# Nanobody substitutions against a CdiI C-terminal domain-containing protein

The target is a CdiI C-terminal domain-containing protein from Actinomycetes.

Target sequence: MDLIFWTVADYSRSWERALRELEASDNSTSCLISSITDPETANFIFCWPIYREGESVHVQNSIIFLDGLEEEFNPQEPWRYVEARSLVDEDGNQISEWSTTVSEVRRFRESIGGQ

Starting nanobody, numbered sequentially along the chain: QVQLQESGGGLVMTGGSLRLSCAVSGRNIFLQAAAWFRQAPGKEREFVSGMLVRGRRTYSADSVKDRFTISRDKTKNTVYLQMNSLKPEDTAVYYCAAIVRVPRSFGQLEEFKLYWGQGTQVTVSS

This is the structural model for those sequences.
């Protein structure tokens, strides 16, 4: 987590917003920015895509490539930039994934949002 | 520990071509992204071309997109920049950067780390 551009409070507000996005539907996608530098000079943002499938939630590790975007990066809606869920990358390597439940995610969101 | 080593720079005439290489060395290297940057004297470092493994996407700056191509050889863990139709304004030190997946102590979520090479000089003469 890079703290030069965003404070801990900035990450917490961004995460609370992103976790709220998972409640939009039973098959929603969101993304937590895990490390961000100044988007005007940065080339990569590190993130955790979050894929909801009913009561199941799957979390992966990924990168948003800022120089590849057709429009200015919007850090308030990072879920717009994530790939569809896949279990294997284009090199044939398994994509590491952690799974949990909607109720566990809601509990976590309440723990950061209640500050 | 991951190390990046660029090679293939040098002096070339306007209109010529060069291929830069970036060898990524280390144990259990799983490349996630790579990019080339350049810095001319007195200027800020700028993006040249990049690739993402996931989605097999490549990107290039507008100033080079029809002339430069990023690629890689995954068996050699080497990233390339093919530079064609070189111009004097392409003169710079070229740096590779790579994002790799590294092992974590508790095993479930990987950590991605960004590494930079030392740079290789490209000089394009008229």
């Amino acid at each position: 987590m890079d703290l030069i551009f965003w404070t801990v409070a900035d990450y917490s507000r961004s995460w609370e917003r992103a976790l709220r996005e998972l409640e939009a539907s039973d098959n929603s996608t969101s993304c937590l920015i895990s490390s961000i530098t100044d988007p005007e000079t940065a080339n990569f943002i590190f993130c955790w895509p979050i894929y909801r499938e009913g009561e199941s939630v799957h979390v992966q590790n990924s990168i948003i490539f800022l120089d590849g975007l057709e429009e200015e990066f919007n850090p308030q809606e990072p879920w717009r930039y994530v790939e569809a869920r896949s279990l294997v990358d284009e090199d044939g390597n398994q994509i590491s994934e952690w799974s949990t439940t909607v109720s566990e995610v809601r509990r976590f969101r309440e723990s950061i949002g209640g500050q | 520990q991951v190390q990046l080593q660029e090679s293939g720079g040098g002096l070339v005439m306007t209109g010529g071509s060069l291929r830069l290489s970036c060898a990524v060395s280390g144990r259990n290297i799983f490349l996630q992204a790579a990019a080339w940057f350049r810095q001319a004297p007195g200027k800020e470092r700028e993006f040249v071309s990049g690739m993402l493994v996931r989605g097999r996407r490549t990107y290039s700056a507008d100033s080079v997109k029809d002339r430069f191509t990023i690629s890689r050889d995954k068996t050699k863990n080497t990233v390339y920049l093919q530079m064609n139709s070189l111009k004097p304004e392409d003169t710079a030190v070229y740096y590779c950067a790579a994002i790799v997946r590294v092992p974590r102590s508790f095993g479930q979520l990987e950590e991605f780390k960004l590494y930079w090479g030392q740079g290789t000089q490209v000089t394009v003469s008229s």

All structures and binding effects described here are computed predictions, not measurements.

## CDR3 and CDR1 side chains

Q: The nanobody's F112, in CDR3, packs against target F46, N61, S62 and I63. What does F112H do?

A: Predicted affinity is lower than that of the parent, the best design so far. Histidine still reaches target N61, S62 and I63 but loses F46. Its smaller, more polar ring probably covers this hydrophobic patch less well.

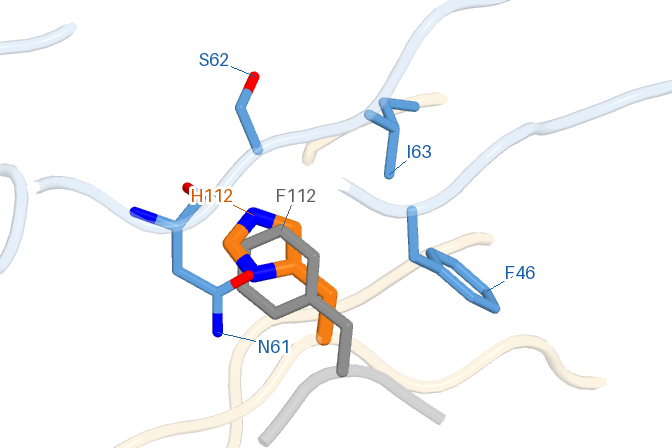
F112H beside target F46, N61, S62 and I63, with the old side chain gray, the new one orange and target residues blue. The close-ups each come from a single predicted structure, whose polar contacts are dashed; the text counts only contacts that most of the models share.

Q: F30, in CDR1, rests on target N93. How does F30L fare?

A: The mutant ranks better and becomes the parent. Leucine only grazes N93, while the nanobody's R101 gains a hydrogen bond to the backbone of target Q94. The ring seems dispensable, and removing it may let nearby loops settle.

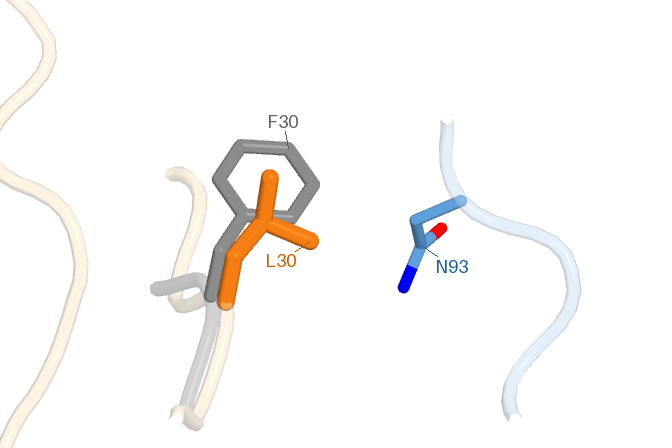
F30L with target N93.

## CDR2 and the target's hydrophobic strands

Q: Y59, in CDR2, lies against target F65 and G68. What follows from Y59L?

A: Predicted binding is greatly reduced, and the parent stays. Leucine touches the same residues, though the nanobody's V53 loses target D91. The contacts explain little of so large a drop, but a flat ring may fit here better than a branched chain.

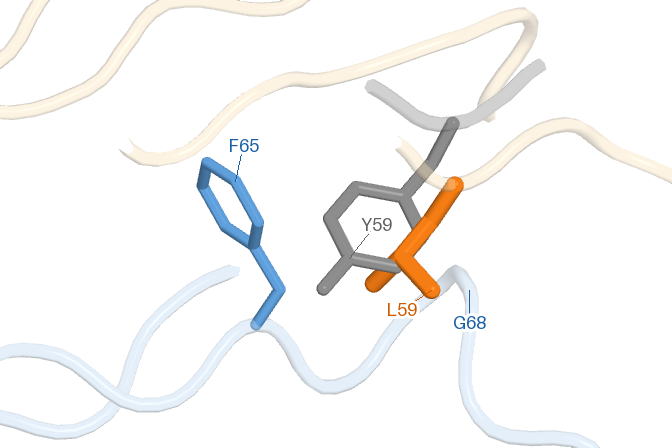
Y59L with target F65 and G68.

Q: V53, in CDR2, packs against target D89 and D91, while L114, in CDR3, has no stable contact. What is the effect of V53E+L114M?

A: This mutant ranks far worse and is dropped. It cannot be placed on the target with confidence, so its contacts are unknown. Repulsion between glutamate and the target's aspartates is plausible, although L114M may contribute.

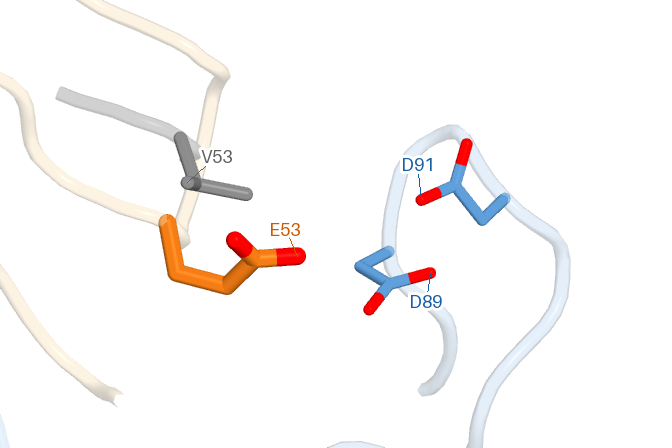
V53E with target D89 and D91.

Q: G50, in CDR2, just brushes target F65, and I99, in CDR3, packs against target F44, F46 and I63. How does G50S+I99T compare with the parent?

A: It underperforms badly in silico and is not kept. Serine meets F65, but the nanobody's F47 loses that contact. Threonine loses F44 and only skims F46 and I63. Both substitutions bring hydroxyl groups to a greasy surface, so either could be costly.

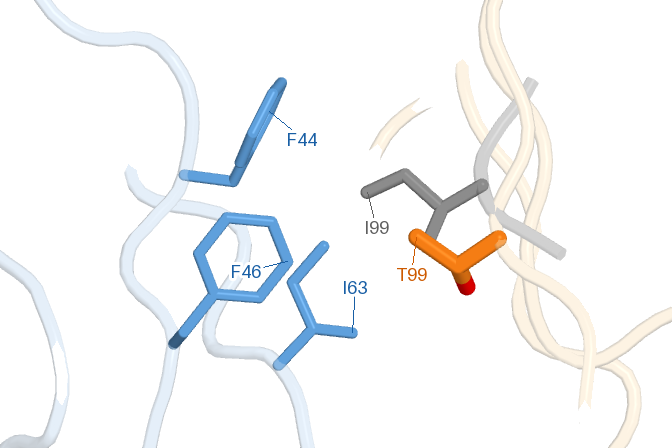
I99T with target F44, F46 and I63.

Q: I99 sits on target F44, F46 and I63, while L109, also in CDR3, lightly touches target W48, V59, Q60 and S96 to W98. What about I99T+L109T?

A: Predicted affinity is much lower, so the parent stands. T99 packs against F46 and I63 but misses F44, and T109 has no lasting contact. The shared loss in both I99T mutants suggests that position 99 needs a larger hydrophobic side chain, though neither isolates it.

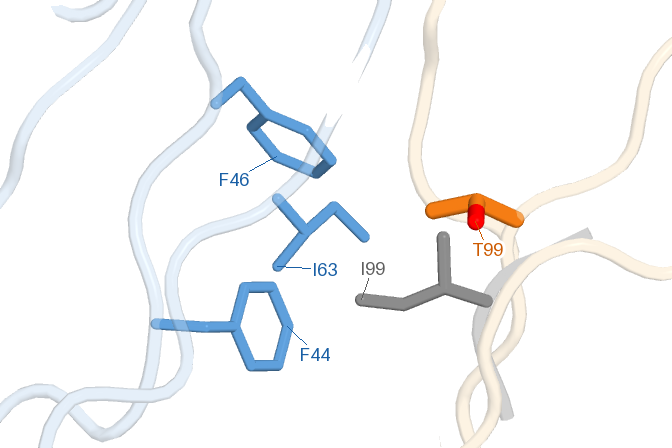
I99T with target F44, F46 and I63, in the mutant that also carries L109T.

## Around the target's N93 and S96

Q: L30 grazes target N93. E110, in CDR3, hydrogen-bonds to target S96 and, through its backbone, to N61. What does L30I+E110R do?

A: Predicted binding is improved, and both substitutions pass into the parent. Isoleucine packs against N93, while arginine makes only faint contact with N61 in this model. Closer packing at 30 may help, as may a positive charge facing an acidic target, but the effects cannot be separated.

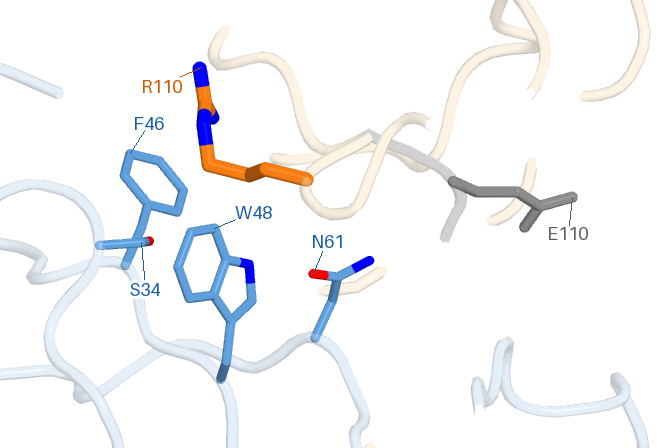
E110R with target S34, F46, W48 and N61, the old binder overlaid on the new pose.

Q: L52, in CDR2, packs against target F65. R101, in CDR3, hydrogen-bonds to target S96 and the Q94 backbone. How does L52Q+R101S fare?

A: It outperforms the parent in silico and replaces it. Glutamine reaches both I63 and F65, while serine makes no consistent contact. The nanobody's A33 and A35 also gain F65, and its R54 gains target D89. Closer seating around F65 may outweigh the lost hydrogen bonds, though neither substitution can be credited alone.

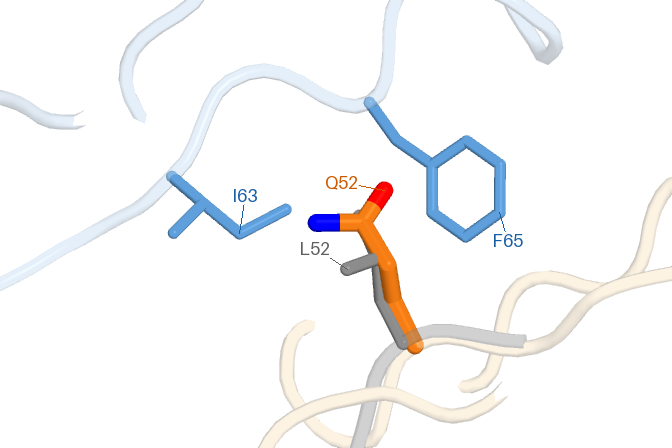
L52Q with target I63 and F65.

Q: The backbone of G55, in CDR2, hydrogen-bonds to target E90. In this parent, R110 rests on target S96 and bonds to N61 through its backbone. What results from G55H+R110Y?

A: The mutant ranks worse and is set aside. Tyrosine keeps arginine's contacts and adds a backbone hydrogen bond with S96, while histidine trades the E90 bond for packing against target E83. A side chain at 55 may distort the loop, and the lost charge at 110 could also matter.

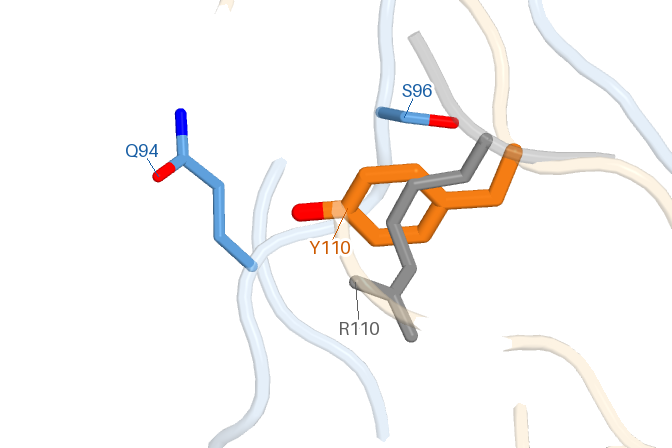
R110Y with target Q94 and S96.

## Around the target's F65 and E83

Q: A33, in CDR1, sits against target F65. What does A33E do?

A: The substitution is computed to be strongly unfavorable and is discarded. No reliable pose emerges. Glutamate probably brings too much bulk and an unpaired charge into a tight hydrophobic space.

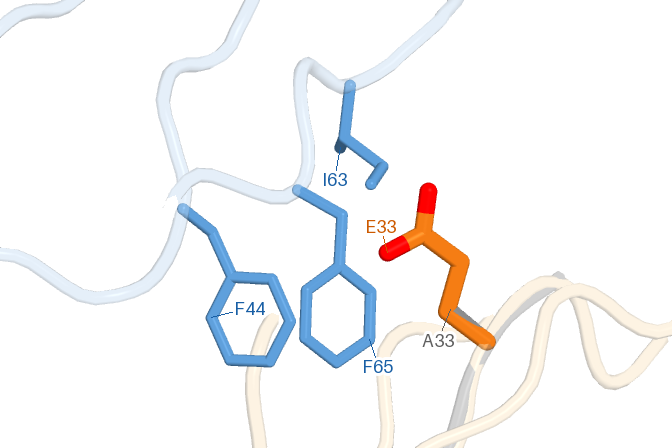
A33E with target F44, I63 and F65, the mutant overlaid on the parent's pose.

Q: G50 lightly touches target F65, and R57, in CDR2, forms a salt bridge with target E83. How does G50K+R57H rank?

A: It ranks worse, leaving the parent in place. Lysine packs against F65 and hydrogen-bonds to the target's D67 backbone, while histidine holds E83 by a hydrogen bond instead. The nanobody's F47 and Y59 lose F65, and its I99 loses target F46. As with serine, a side chain at 50 may displace neighbors, and the lost salt bridge may add to the cost.

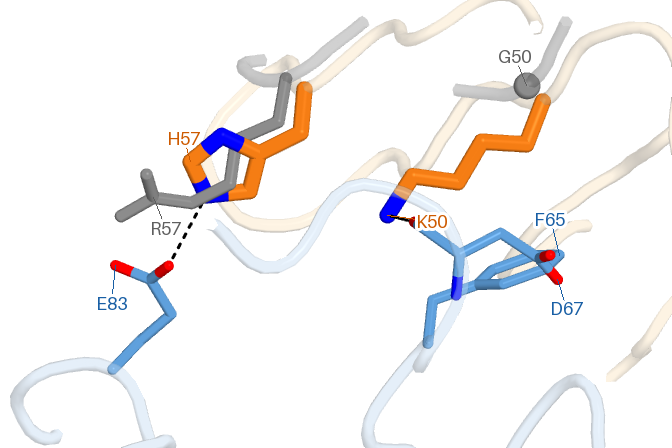
G50K+R57H with target F65, D67 and E83.

Q: G55 hydrogen-bonds to target E90 through its backbone. The neighboring R56 packs against E90 and bonds to that residue's backbone. What is the outcome of G55L+R56Y?

A: Predicted affinity is far lower, and neither substitution is kept. Leucine meets target E83 and tyrosine lies against E90, but both hydrogen bonds disappear. This turn probably benefits from glycine's flexibility, arginine's charge or both.

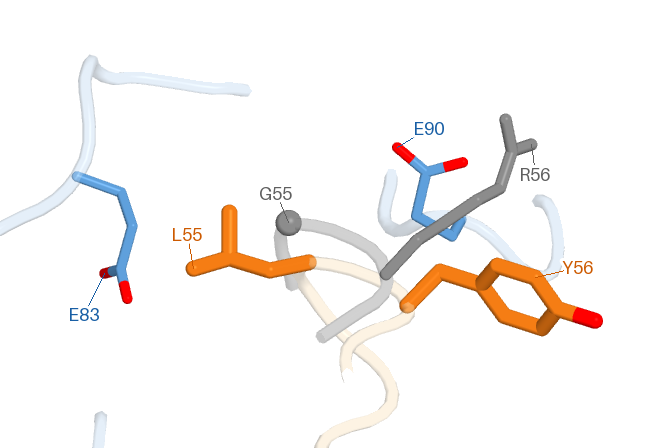
G55L+R56Y with target E83 and E90.

Q: R54, in CDR2, packs against target E83, D89 and I95, hydrogen-bonds to the A84 backbone and forms a salt bridge with E90. R110 contacts target N61 and S96. What does R54Y+R110A do?

A: The mutant underperforms by a wide margin in silico, so the parent remains. Tyrosine keeps E83, A84 and I95 and adds S86, but loses D89 and the salt bridge. Alanine makes backbone hydrogen bonds with N61 and S96. Removing positive charge near an acidic surface is a likely cause, with the share of each position unresolved.

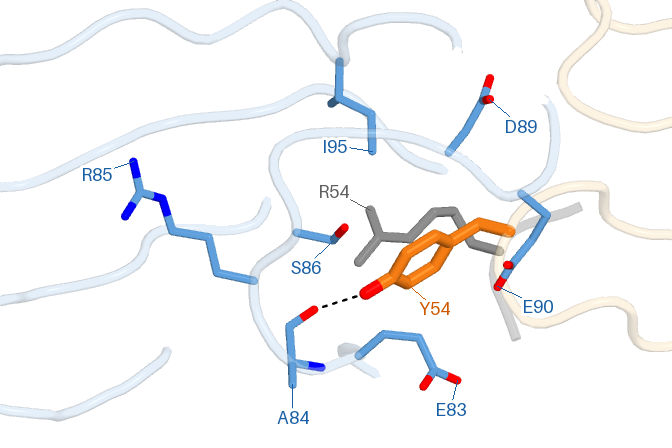
R54Y with target E83, A84, R85, S86, D89, E90 and I95.

## The target's central strands and acidic loop

Q: Q52 packs against target I63 and F65, and F112 against target F46, N61, S62 and I63. How does Q52I+F112S fare?

A: Predicted binding is sharply reduced, and the mutant is dropped. Its position on the target is too uncertain to assign contacts. Serine probably leaves the patch under F112 uncovered, in line with F112H, although the branched isoleucine may also fit poorly.

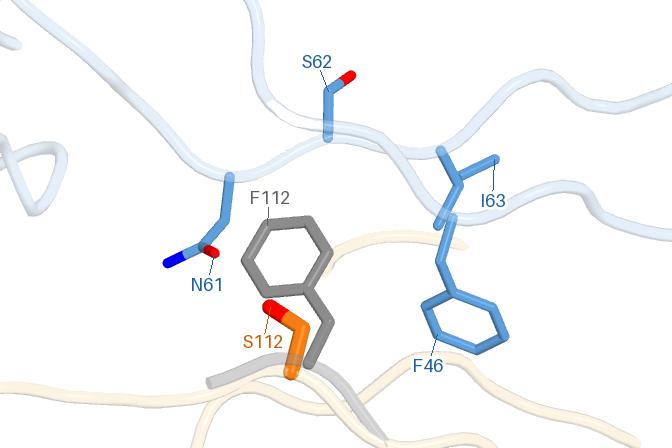
F112S with target F46, N61, S62 and I63, the mutant overlaid on the parent's pose.

Q: R54 contacts target E83, A84, D89, E90 and I95, while K113, in CDR3, only brushes target F46. What comes of R54W+K113Y?

A: The pair is computed to be highly unfavorable and is not carried forward. The model finds no dependable binding pose. Tryptophan cannot form arginine's salt bridge and may be too bulky, and K113Y removes further positive charge.

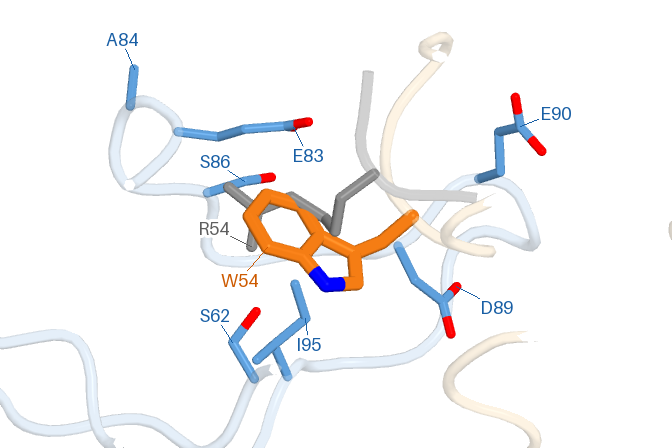
R54W with target S62, E83, A84, S86, D89, E90 and I95.

Q: R110 contacts target N61 and S96, and F112 covers target F46, N61, S62 and I63. What is the effect of R110A+F112P?

A: The mutant ranks far worse than the parent, which is retained. Alanine makes backbone hydrogen bonds with N61 and S96, while proline touches F46 and N61 but loses S62 and I63. Poorer coverage at 112 is a likely factor, perhaps compounded by backbone strain or the lost arginine.

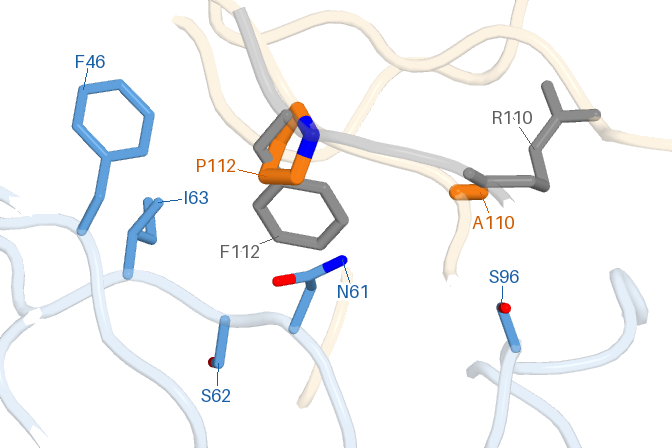
R110A+F112P with target F46, N61, S62, I63 and S96.

Q: Q52 lies against target I63 and F65. What does Q52R do on its own?

A: Predicted affinity is much lower, and glutamine stays. Arginine keeps that packing and adds hydrogen bonds to target S62 and the I63 backbone, plus a salt bridge with E83. However, the nanobody's A35 loses F65, and its V53 and R54 lose target D89. The long side chain may gain its bonds by pushing neighbors out of place.

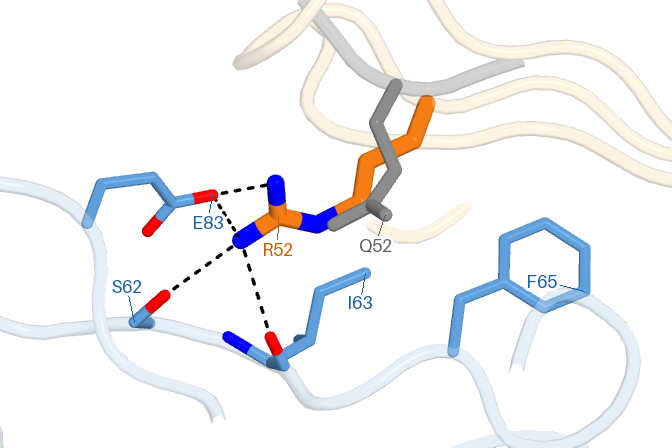
Q52R with target S62, I63, F65 and E83.

Q: V53 packs against target D89 and D91, and R56 packs against and hydrogen-bonds to target E90. How does V53F+R56W compare?

A: Predicted binding is heavily reduced, so both substitutions are rejected. Each ring merely skims E90. In CDR1, I30 loses target N93, and A33 and A35 lose F65. Bulky aromatics at this acidic loop probably hold the nanobody away from the target.

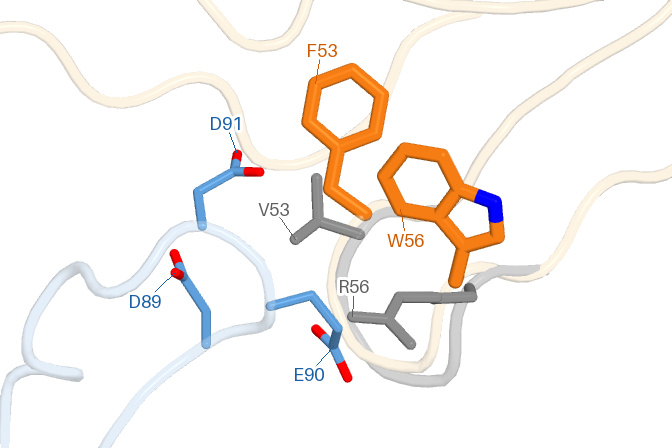
V53F+R56W with target D89, E90 and D91.

## The whole interface

The best design carries F30I+L52Q+R101S+E110R. It ranks far better than the starting nanobody, and its interface is predicted with confidence.

Final sequence: QVQLQESGGGLVMTGGSLRLSCAVSGRNIILQAAAWFRQAPGKEREFVSGMQVRGRRTYSADSVKDRFTISRDKTKNTVYLQMNSLKPEDTAVYYCAAIVSVPRSFGQLREFKLYWGQGTQVTVSS

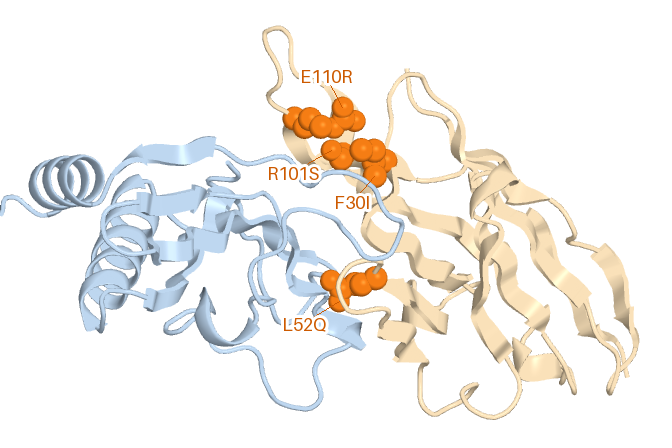
The final complex, with the target pale blue, the nanobody pale orange and side chains that differ from the start as orange spheres.

## What this target wants from a binder

The predictions favor hydrophobic coverage of target F44, F46, I63 and F65. On the nanobody, that means aromatic F112 and Y59, supported by I99 and framework F47. Small residues at 33 and 50 appear to leave room for F65, and glutamine fits at 52.

At the target's acidic E83 and D89 to D91, the predictions favor keeping R54, R56 and R57, along with compact V53 and flexible G55. Framework R72 also forms a salt bridge with target D91. Toward the edge, an aliphatic residue suits position 30, and R110 and S101 belong to the favored combination. Much of this guidance rests on paired substitutions, so individual preferences remain tentative.

The predictions argue against small or polar replacements at 99 and 112, acidic residues at 33 and 53, and bulky rings across 53 to 56. Positive charge also has to fit: arginine at 52 gains a salt bridge yet is computed to be strongly unfavorable.